The target is a DinB-like domain-containing protein from Thermus, and the binder is a minibinder of 68 residues.

Target sequence: MGKKKGTHLTAPRQEVLGIPEPIWRELWEEVERARALYQKMQVAPSRELERELFGALTHLVGHVSAMWEEAEFLEEDA

Starting binder sequence: SVAALLQELIALLEKSPSPREYKEILRLLREILREARRETLSPAERRMVLEVVFEAIISVFEELARSQ

Predicted structure:
Amino acid sequence: MGKKKGTHLTAPRQEVLGIPEPIWRELWEEVERARALYQKMQVAPSRELERELFGALTHLVGHVSAMWEEAEFLEEDA
Amino acid sequence: SVAALLQELIALLEKSPSPREYKEILRLLREILREARRETLSPAERRMVLEVVFEAIISVFEELARSQ
């Protein structure tokens, strides 16, 4: 089950912030899905694309927030 | 309102946010998405929300790649 190559212009470092690769990869795939929806909406806006993109962004924010939660607790902003 | 939240978010993104400000960015993103479901927004406003939110998420990912 290989990766589709050629469309990833720049892959981020996989262990930035100590994030395990499977999680990092999942987040990356969510970003690419949102990007594809965004590009489609710019070409042919529709209410269905808006709903899909809104849902994808909401889900992505939830994932990133959960991942960042550890830093938020440790950096109580003192 | 969504407009006020967007202005705050845009201002943070334009200033090269600190690590603490990225926590505020994430909070604003959640609030914006929640308020956008509650308010009646014009098509242009909905599109602006989606554009700004998408750009902000990219900025967060770039910071994740950079901060270690």
């Amino acid at each position: 089950m290989g990766k589709k190559k050629g469309t990833h212009l720049t892959a981020p470092r996989q262990e930035v912030l100590g994030i395990p690769e499977p999680i990092w990869r999942e987040l990356w795939e969510e970003v690419e899905r949102a990007r594809a929806l965004y590009q489609k909406m710019q070409v042919a806006p529709s209410r269905e694309l808006e709903r899909e993109l809104f849902g994808a962004l909401t889900h992505l924010v939830g994932h990133v927030s959960a991942m960042w939660e550890e830093a938020e607790f440790l950096e109580e902003d003192a | 309102s969504v407009a006020a939240l967007l202005q705050e978010l845009i201002a943070l993104l334009e200033k090269s946010p600190s690590p603490r400000e990225y926590k505020e960015i994430l909070r604003l993103l959640r609030e914006i998405l929640r308020e956008a479901r509650r308010e009646t927004l014009s098509p242009a406003e909905r599109r602006m929300v989606l554009e700004v939110v998408f750009e902000a998420i990219i900025s967060v990912f770039e910071e994740l790649a950079r901060s270690q």

All structures and outcomes described here were computed from models of the complex; none was measured in the laboratory.

The first variant carried E51T, in the binder's third helix. For binding to the target, E51T was predicted to be beneficial, and it was carried forward into the parent sequence. In the starting design, binder Glu51 lay against target Tyr38, with no charged partner on the target. Thr51 kept that contact with a smaller, uncharged side chain. The gain may reflect the removal of an unpaired negative charge from beside an aromatic ring.

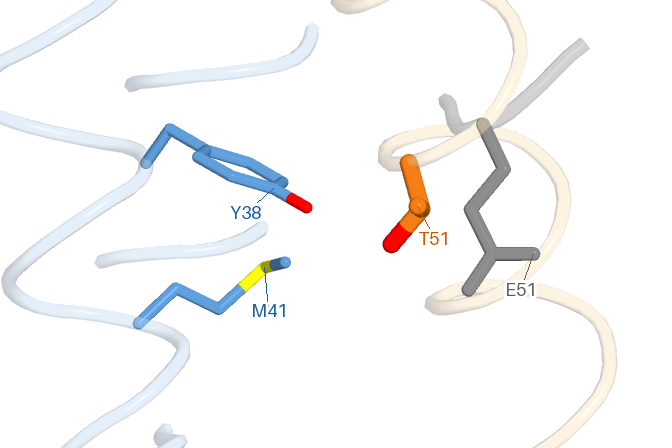
Close-up of E51T, with the old side chain in gray, the new one in orange, and target residues Tyr38 and Met41 in blue. The close-ups each come from a single predicted structure, whose polar contacts are dashed; the text counts only contacts that most of the models share.

The next variant combined V60A + F61Y, two neighboring substitutions near the end of helix 3. For this variant, the predicted strength of binding grew, and both changes entered the parent sequence. Binder Val60 had rested on target Trp68; the smaller Ala60 made only slight contact with Trp68 and Val64. Binder Phe61 had sat among target Trp24, Leu27, Trp28 and Val31, and Tyr61 kept all of these but Trp28. Tyrosine retains the aromatic ring and adds a polar hydroxyl, which may suit a pocket edge, but the pair was tested together and neither change can be given the credit.

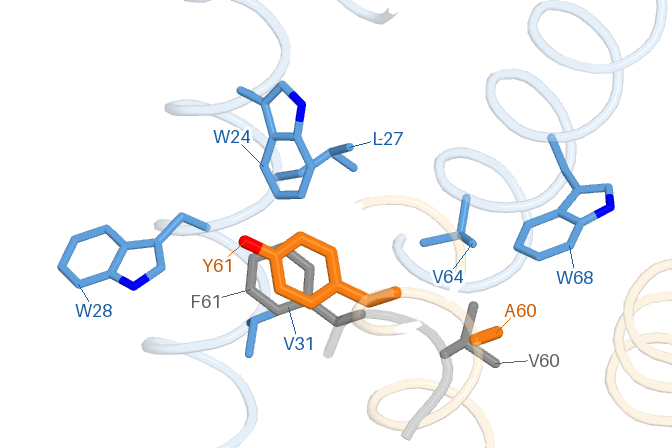
Close-up of V60A + F61Y beside target residues Trp24, Leu27, Trp28, Val31, Val64 and Trp68.

F54Y made the same exchange of phenylalanine for tyrosine, earlier in helix 3. With F54Y in place, binding to the target was predicted to be comparable, so the parent sequence stayed as it was. Binder Phe54 touched target Ala34, Arg35, Tyr38 and Leu57, and Tyr54 touched the same four residues. The ring probably does most of the work here, with the added hydroxyl bringing no visible new partner.

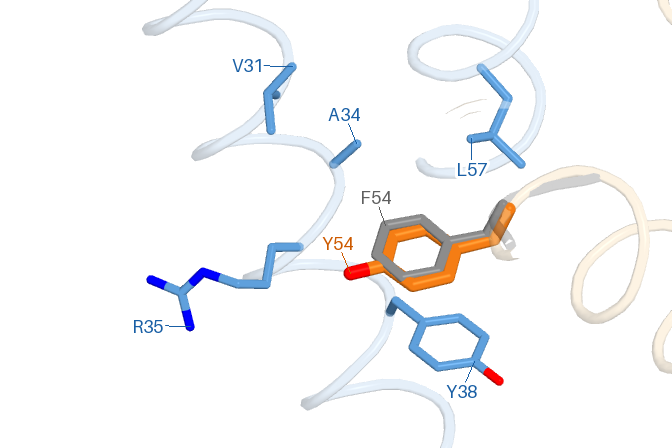
Close-up of F54Y with target residues Val31, Ala34, Arg35, Tyr38 and Leu57.

L50F placed a larger, aromatic side chain one helical turn before Phe54. The L50F variant showed much reduced predicted binding to the target, and it was set aside. Binder Leu50 had nestled against target Met41, Glu50, Leu53 and Phe54. Phe50 gave up Glu50 but reached Tyr38 and Leu57 as well, so its own contacts did not shrink. Its neighbors fared less well: binder Thr51 lost Tyr38, Val53 lost Leu57, and Leu33 exchanged Val61 for Leu57. The extra bulk may have disturbed a closely fitted region.

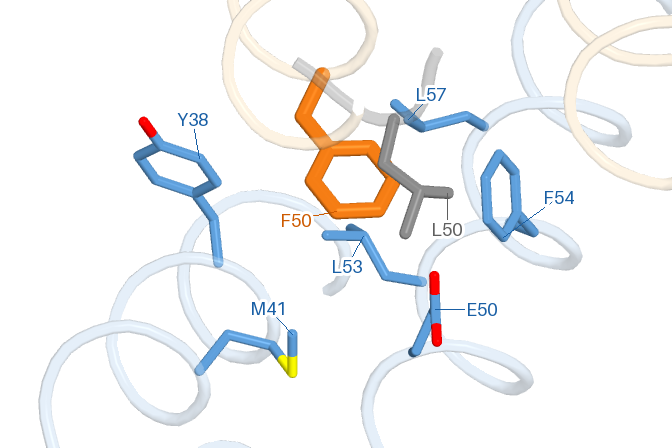
Close-up of L50F with target residues Tyr38, Met41, Glu50, Leu53, Phe54 and Leu57.

The following variant joined L29F, in helix 2, with I58V, in helix 3. The model suggested that L29F + I58V greatly weakened the interface with the target, and the parent sequence was retained. The contacts do not explain so large a loss. Phe29 still met target Val61, as Leu29 had, and Val58 kept the same slight contact with target Val31 as Ile58. Binder Tyr61 even gained Trp28. Strain from the larger ring at position 29 is possible, but this variant alone cannot separate the two substitutions.

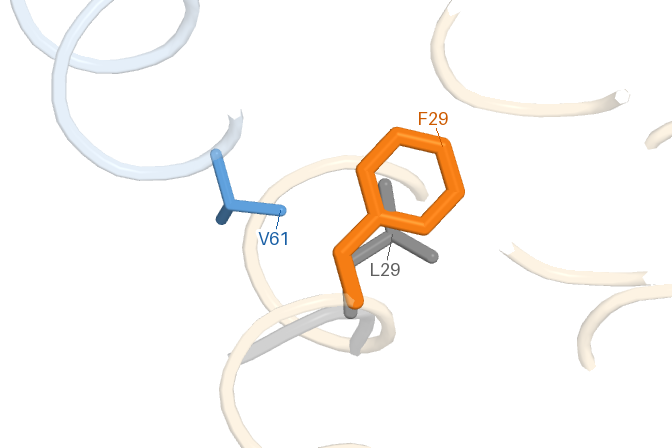
Close-up of L29F beside target residue Val61.

L26E + Q68M paired a new negative charge in helix 2 with a more hydrophobic side chain at the binder's last residue. All told, this variant was predicted to bind the target much more weakly, and it was not kept. Binder Leu26 had covered target Val64 and Trp68. Glu26 held on to Trp68 and gained a hydrogen bond to target Ser65, but lost Val64. Met68 settled against target Leu17, where Gln68 had only grazed Leu17 and Ile19. Putting a charge on a largely hydrophobic surface is a plausible cause, though the joint test leaves the blame unassigned.

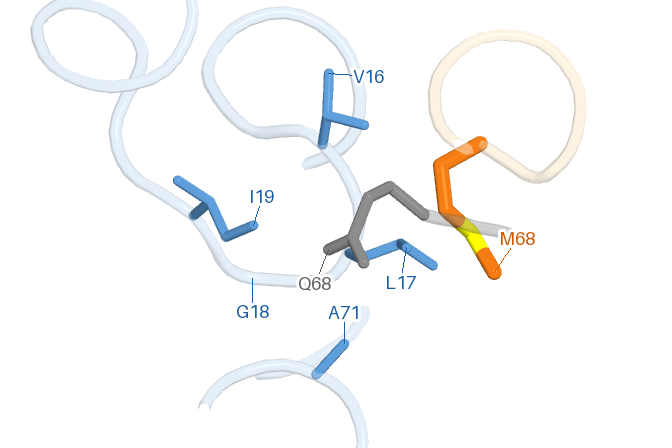
Close-up of Q68M with target residues Val16, Leu17, Gly18, Ile19 and Ala71.

R30K exchanged one positively charged residue for another in helix 2. For binding to the target, R30K was predicted to be inconsequential, and the parent sequence did not change. Binder Arg30 had lain along target Val61 and formed a hydrogen bond to target Ser65. Lys30 kept the Val61 contact without the hydrogen bond. That single polar link therefore seems to contribute little to the prediction.

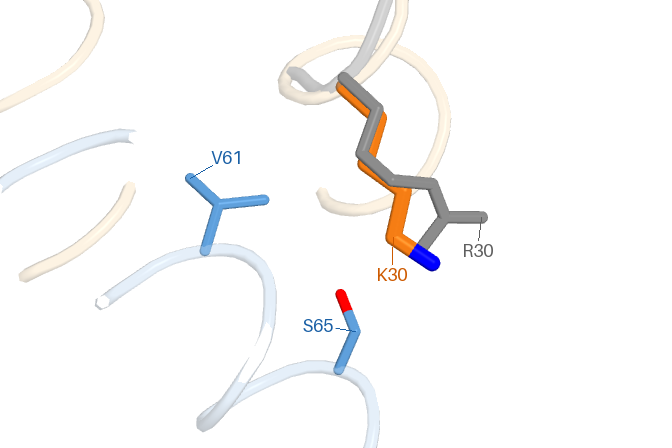
Close-up of R30K with target residues Val61 and Ser65.

R47W + E63L replaced two charged residues in helix 3 with hydrophobic ones. For this variant, the predicted strength of binding persisted, and neither change was adopted. Binder Arg47 had touched target Pro45; Trp47 turned instead to Tyr38, Met41 and Gln42. Leu63 remained against target Trp68, as Glu63 had been. Binder Leu50, however, lost its contact with Met41. The tryptophan's new contacts may have been offset by that loss, although the two substitutions were not examined separately.

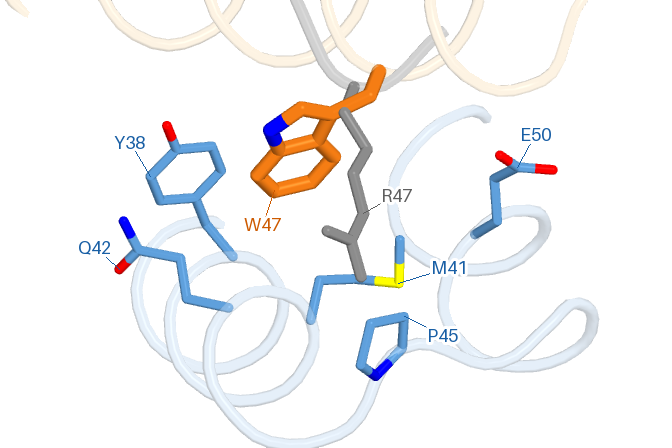
Close-up of R47W with target residues Tyr38, Met41, Gln42, Pro45 and Glu50.

K23R was another exchange that kept the positive charge, this time near the start of the helix 2 contact surface. With K23R made, binding to the target was predicted to be comparable, and the parent sequence stood. Binder Lys23 had both packed against target Glu72 and formed a salt bridge with it. Arg23 preserved the salt bridge but not the closer packing. Retaining the charge opposite Glu72 was probably enough to hold the prediction steady.

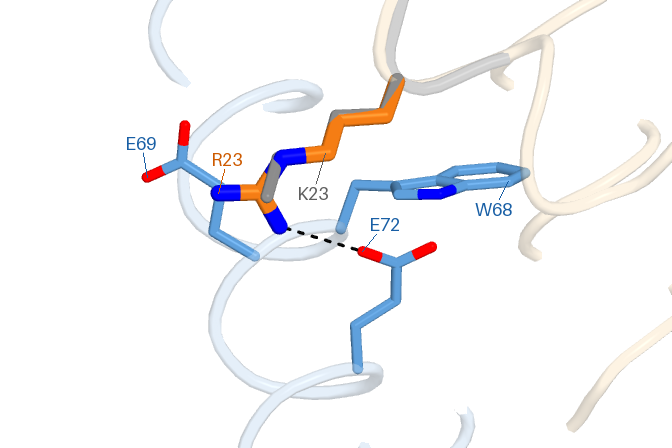
Close-up of K23R with target residues Trp68, Glu69 and Glu72.

L33K introduced a positive charge in the middle of helix 2. The L33K variant showed reduced predicted binding to the target, a plain loss, and was discarded. Binder Leu33 had filled a space between target Phe54, Thr58 and Val61. Lys33 kept only Thr58. A charged side chain is a poor substitute for leucine among hydrophobic neighbors, and the loss of Phe54 and Val61 fits that reading.

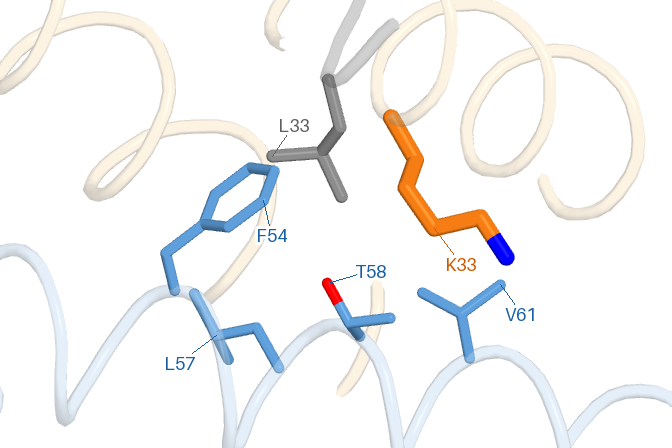
Close-up of L33K with target residues Phe54, Leu57, Thr58 and Val61.

A65V slightly enlarged a small hydrophobic residue near the end of helix 3. The model suggested that A65V left the interface with the target intact, and alanine was kept. Binder Ala65 had rested on target Trp24, and Val65 did the same. The added bulk appears to have been accommodated without bringing in another target residue.

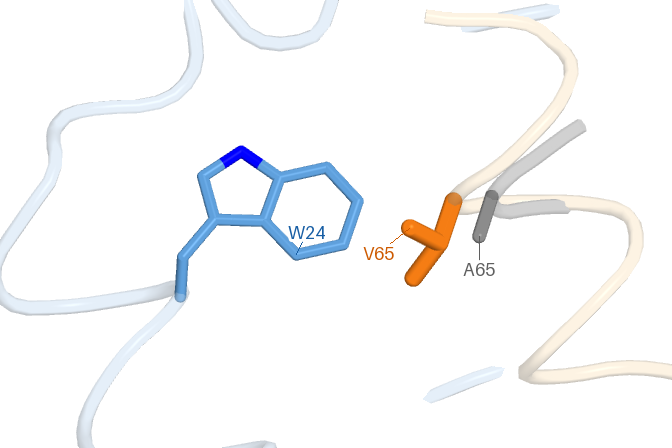
Close-up of A65V beside target residue Trp24.

R37I + L64T changed one residue on each of the two contacting helices. All told, this variant was predicted to bind the target much more weakly, and the parent sequence was retained. Before the change, binder Arg37 lay against target Phe54, while Leu64 sat among Ile19, Met67 and Trp68. The model could not place the altered binder reliably, so its new contacts cannot be described. Threonine is smaller and more polar than leucine, which may have weakened a hydrophobic anchor, but the contribution of R37I remains unknown.

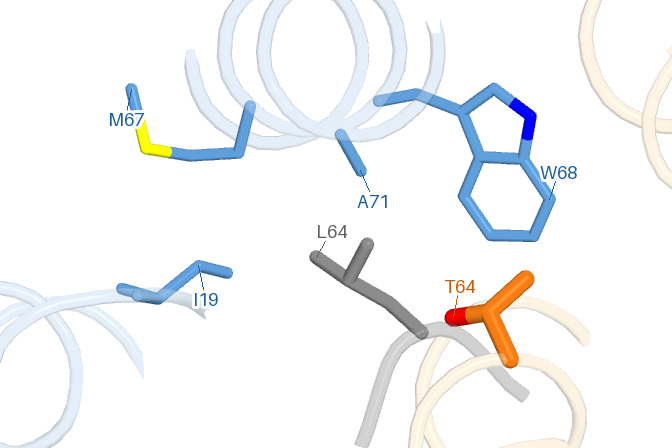
Close-up of L64T, with the variant laid onto the earlier design's pose, near target residues Ile19, Met67, Trp68 and Ala71.

L29V returned to position 29 in helix 2, now with a smaller side chain and no accompanying change. For binding to the target, L29V was predicted to be inconsequential, and leucine remained in the parent sequence. Val29 touched target Val61 just as Leu29 had. Nearby, binder Leu33 lost Val61 while Ile57 gained target Leu57. A modest hydrophobic side chain seems sufficient at this position.

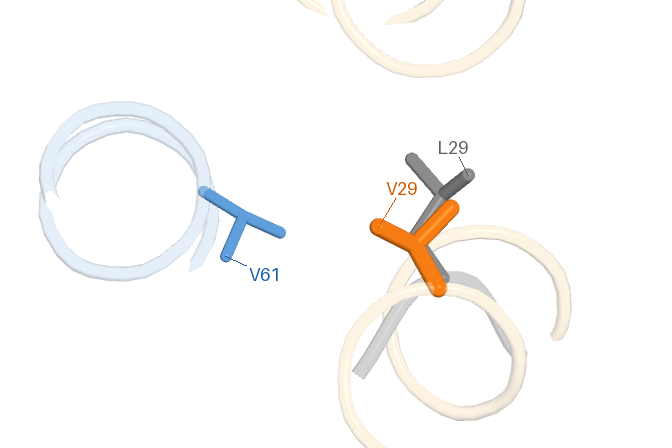
Close-up of L29V beside target residue Val61.

V53W placed the largest natural side chain at a position in helix 3 held by valine. For the V53W variant, the predicted strength of binding shrank greatly, and the substitution was rejected. Binder Val53 had rested against target Leu57. With Trp53, the complex had no dependable predicted arrangement, so no replacement contacts can be named. The likeliest explanation is size: tryptophan may simply be too large for the space valine occupied.

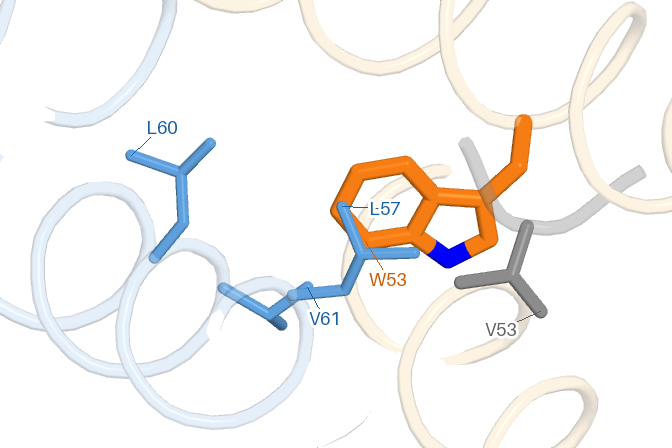
Close-up of V53W with target residues Leu57, Leu60 and Val61.

E63Q + L64A altered two adjacent residues toward the end of helix 3. With both made, binding to the target was predicted to be poorer, and neither was carried forward. Gln63 stayed against target Trp68, as Glu63 had. Ala64 kept Met67 and Trp68 but lost the contact that Leu64 had made with Ile19. The shortened side chain at position 64 is the more likely cause, since position 63 kept its contact, but the pair was not separated.

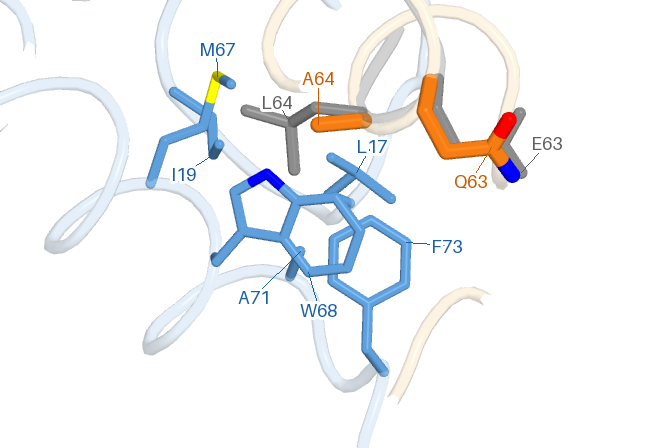
Close-up of E63Q + L64A with target residues Leu17, Ile19, Met67, Trp68, Ala71 and Phe73.

R30K + I58M brought back the lysine at position 30 together with a longer, flexible side chain at position 58. The variant showed unchanged predicted binding to the target, and the parent sequence stood. This time Lys30 was modelled with both the Val61 contact and the hydrogen bond to target Ser65. Met58 lay more firmly against target Val31 than Ile58 had. That extra contact brought no visible benefit, perhaps because it sits at the margin of the interface.

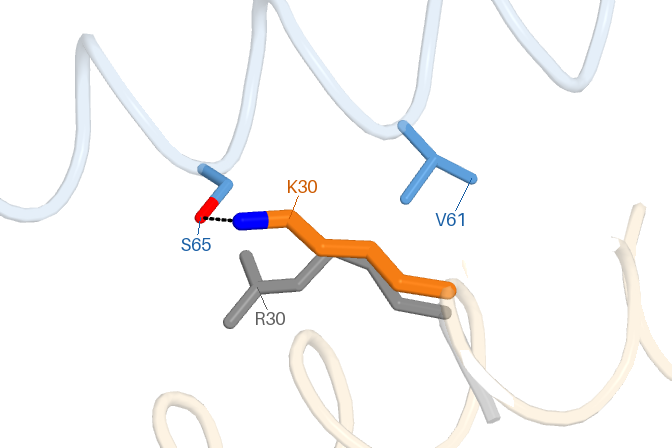
Close-up of R30K with target residues Val61 and Ser65.

L26F tested an aromatic residue at position 26 in helix 2. The model suggested that L26F left the interface with the target intact, and leucine was retained. Phe26 kept both of Leu26's contacts, target Val64 and Trp68, and added Ser65. Elsewhere, binder Ile57 gained Leu57 and Gln68 gained Ile19. The site evidently has room for a larger hydrophobic group, though filling it was not predicted to help.

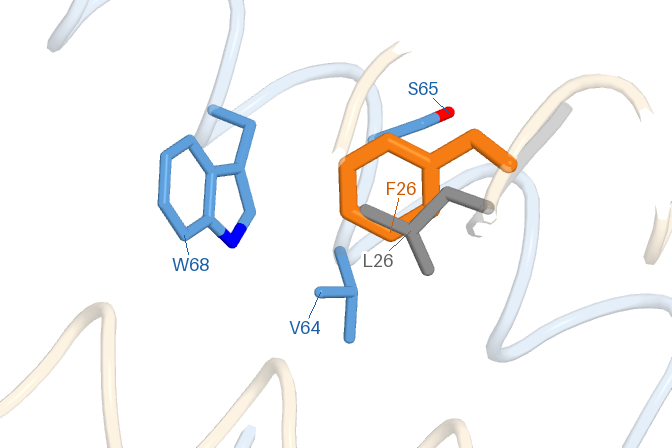
Close-up of L26F with target residues Val64, Ser65 and Trp68.

R47Q + I58T put uncharged polar residues at two positions in helix 3. All told, this variant was predicted to bind the target no differently, and the parent sequence was left alone. Arg47's contact with target Pro45 gave way to a faint one between Gln47 and Met41. Thr58 made slight contact with target Arg35 in place of Val31, and binder Leu50 lost Met41. Both original side chains made limited contact, which may be why replacing them cost so little.

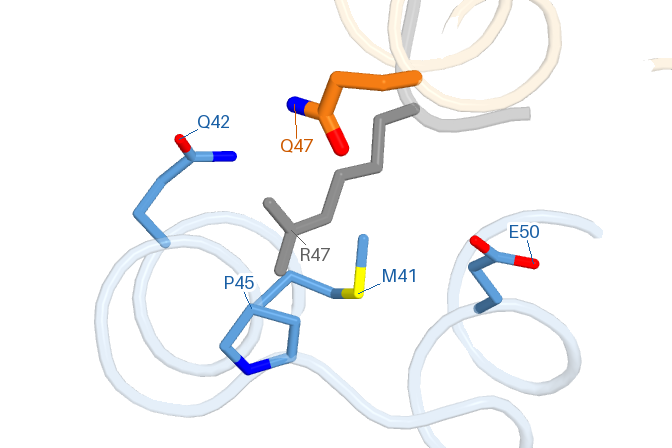
Close-up of R47Q with target residues Met41, Gln42, Pro45 and Glu50.

E55H replaced a negatively charged residue in helix 3 with an aromatic, polar one. For binding to the target, E55H was predicted to be beneficial, and it joined the parent sequence. Binder Glu55 had no lasting contact with the target. His55 lay against target Tyr38 and formed a hydrogen bond with it. Histidine can offer both a ring and a polar group to a tyrosine, and the new contacts are a reasonable explanation for the gain.

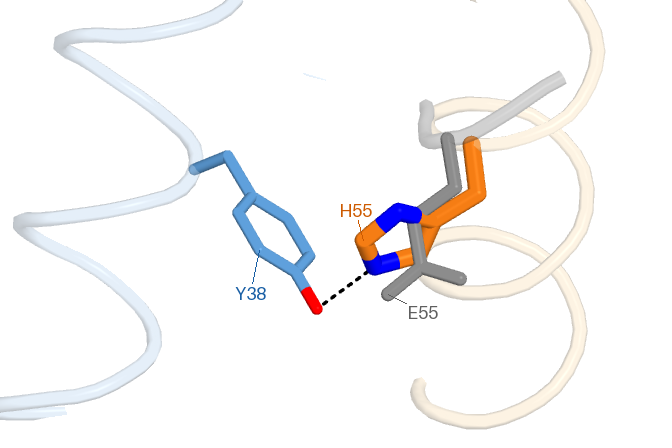
Close-up of E55H beside target residue Tyr38.

This last variant was the best overall. It combined E51T, E55H, V60A and F61Y, and was predicted to bind far better than the starting design, with a confidently modelled interface.

Final binder sequence: SVAALLQELIALLEKSPSPREYKEILRLLREILREARRETLSPAERRMVLTVVFHAIISAYEELARSQ

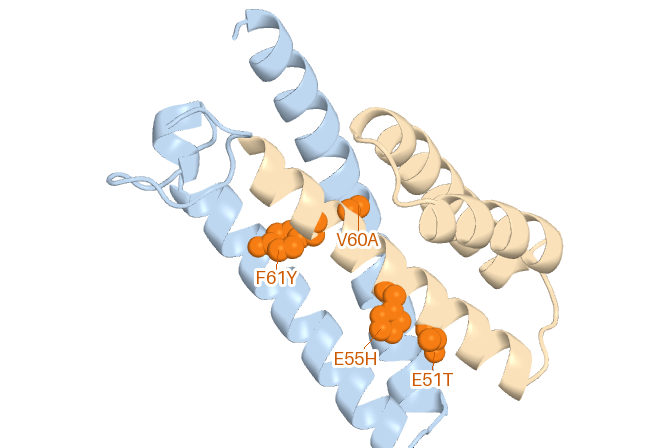
The whole final complex, with the target in pale blue, the binder in pale orange, and the side chains that differ from the start shown as orange spheres.

Taken together, the predictions favor a binder that lays two helices across this target and presents a mostly hydrophobic face. In helix 2, position 33 favors leucine, which reaches target Phe54, Thr58 and Val61; lysine there was predicted to be worse. Position 26 accepts leucine or phenylalanine against Val64 and Trp68, while glutamate is suspect, having failed only in company with another change. Position 29 accepts leucine or valine against Val61, and phenylalanine there carries a similar doubt.

In helix 3, size matters most. Leucine at position 50 and valine at position 53 are favored over phenylalanine and tryptophan, respectively. Leucine at position 64 also appears valuable near Ile19, Met67 and Trp68, although both smaller replacements were tested alongside other substitutions. Position 54 wants an aromatic ring, with phenylalanine and tyrosine predicted to serve equally. Tyrosine at position 61 suits the site near Trp24, Leu27 and Val31, but its benefit cannot be separated from that of alanine at position 60.

Around target Tyr38, the predictions favor threonine at position 51 and histidine at position 55 over the original glutamates. At the edges there is more freedom: lysine and arginine were interchangeable at positions 23 and 30, and position 47 tolerated varied side chains in paired tests. The main things to avoid are charge within the hydrophobic contact surface and oversized side chains where helix 3 fits closely. More contacts alone are not a reliable guide, since several variants gained them without any predicted improvement.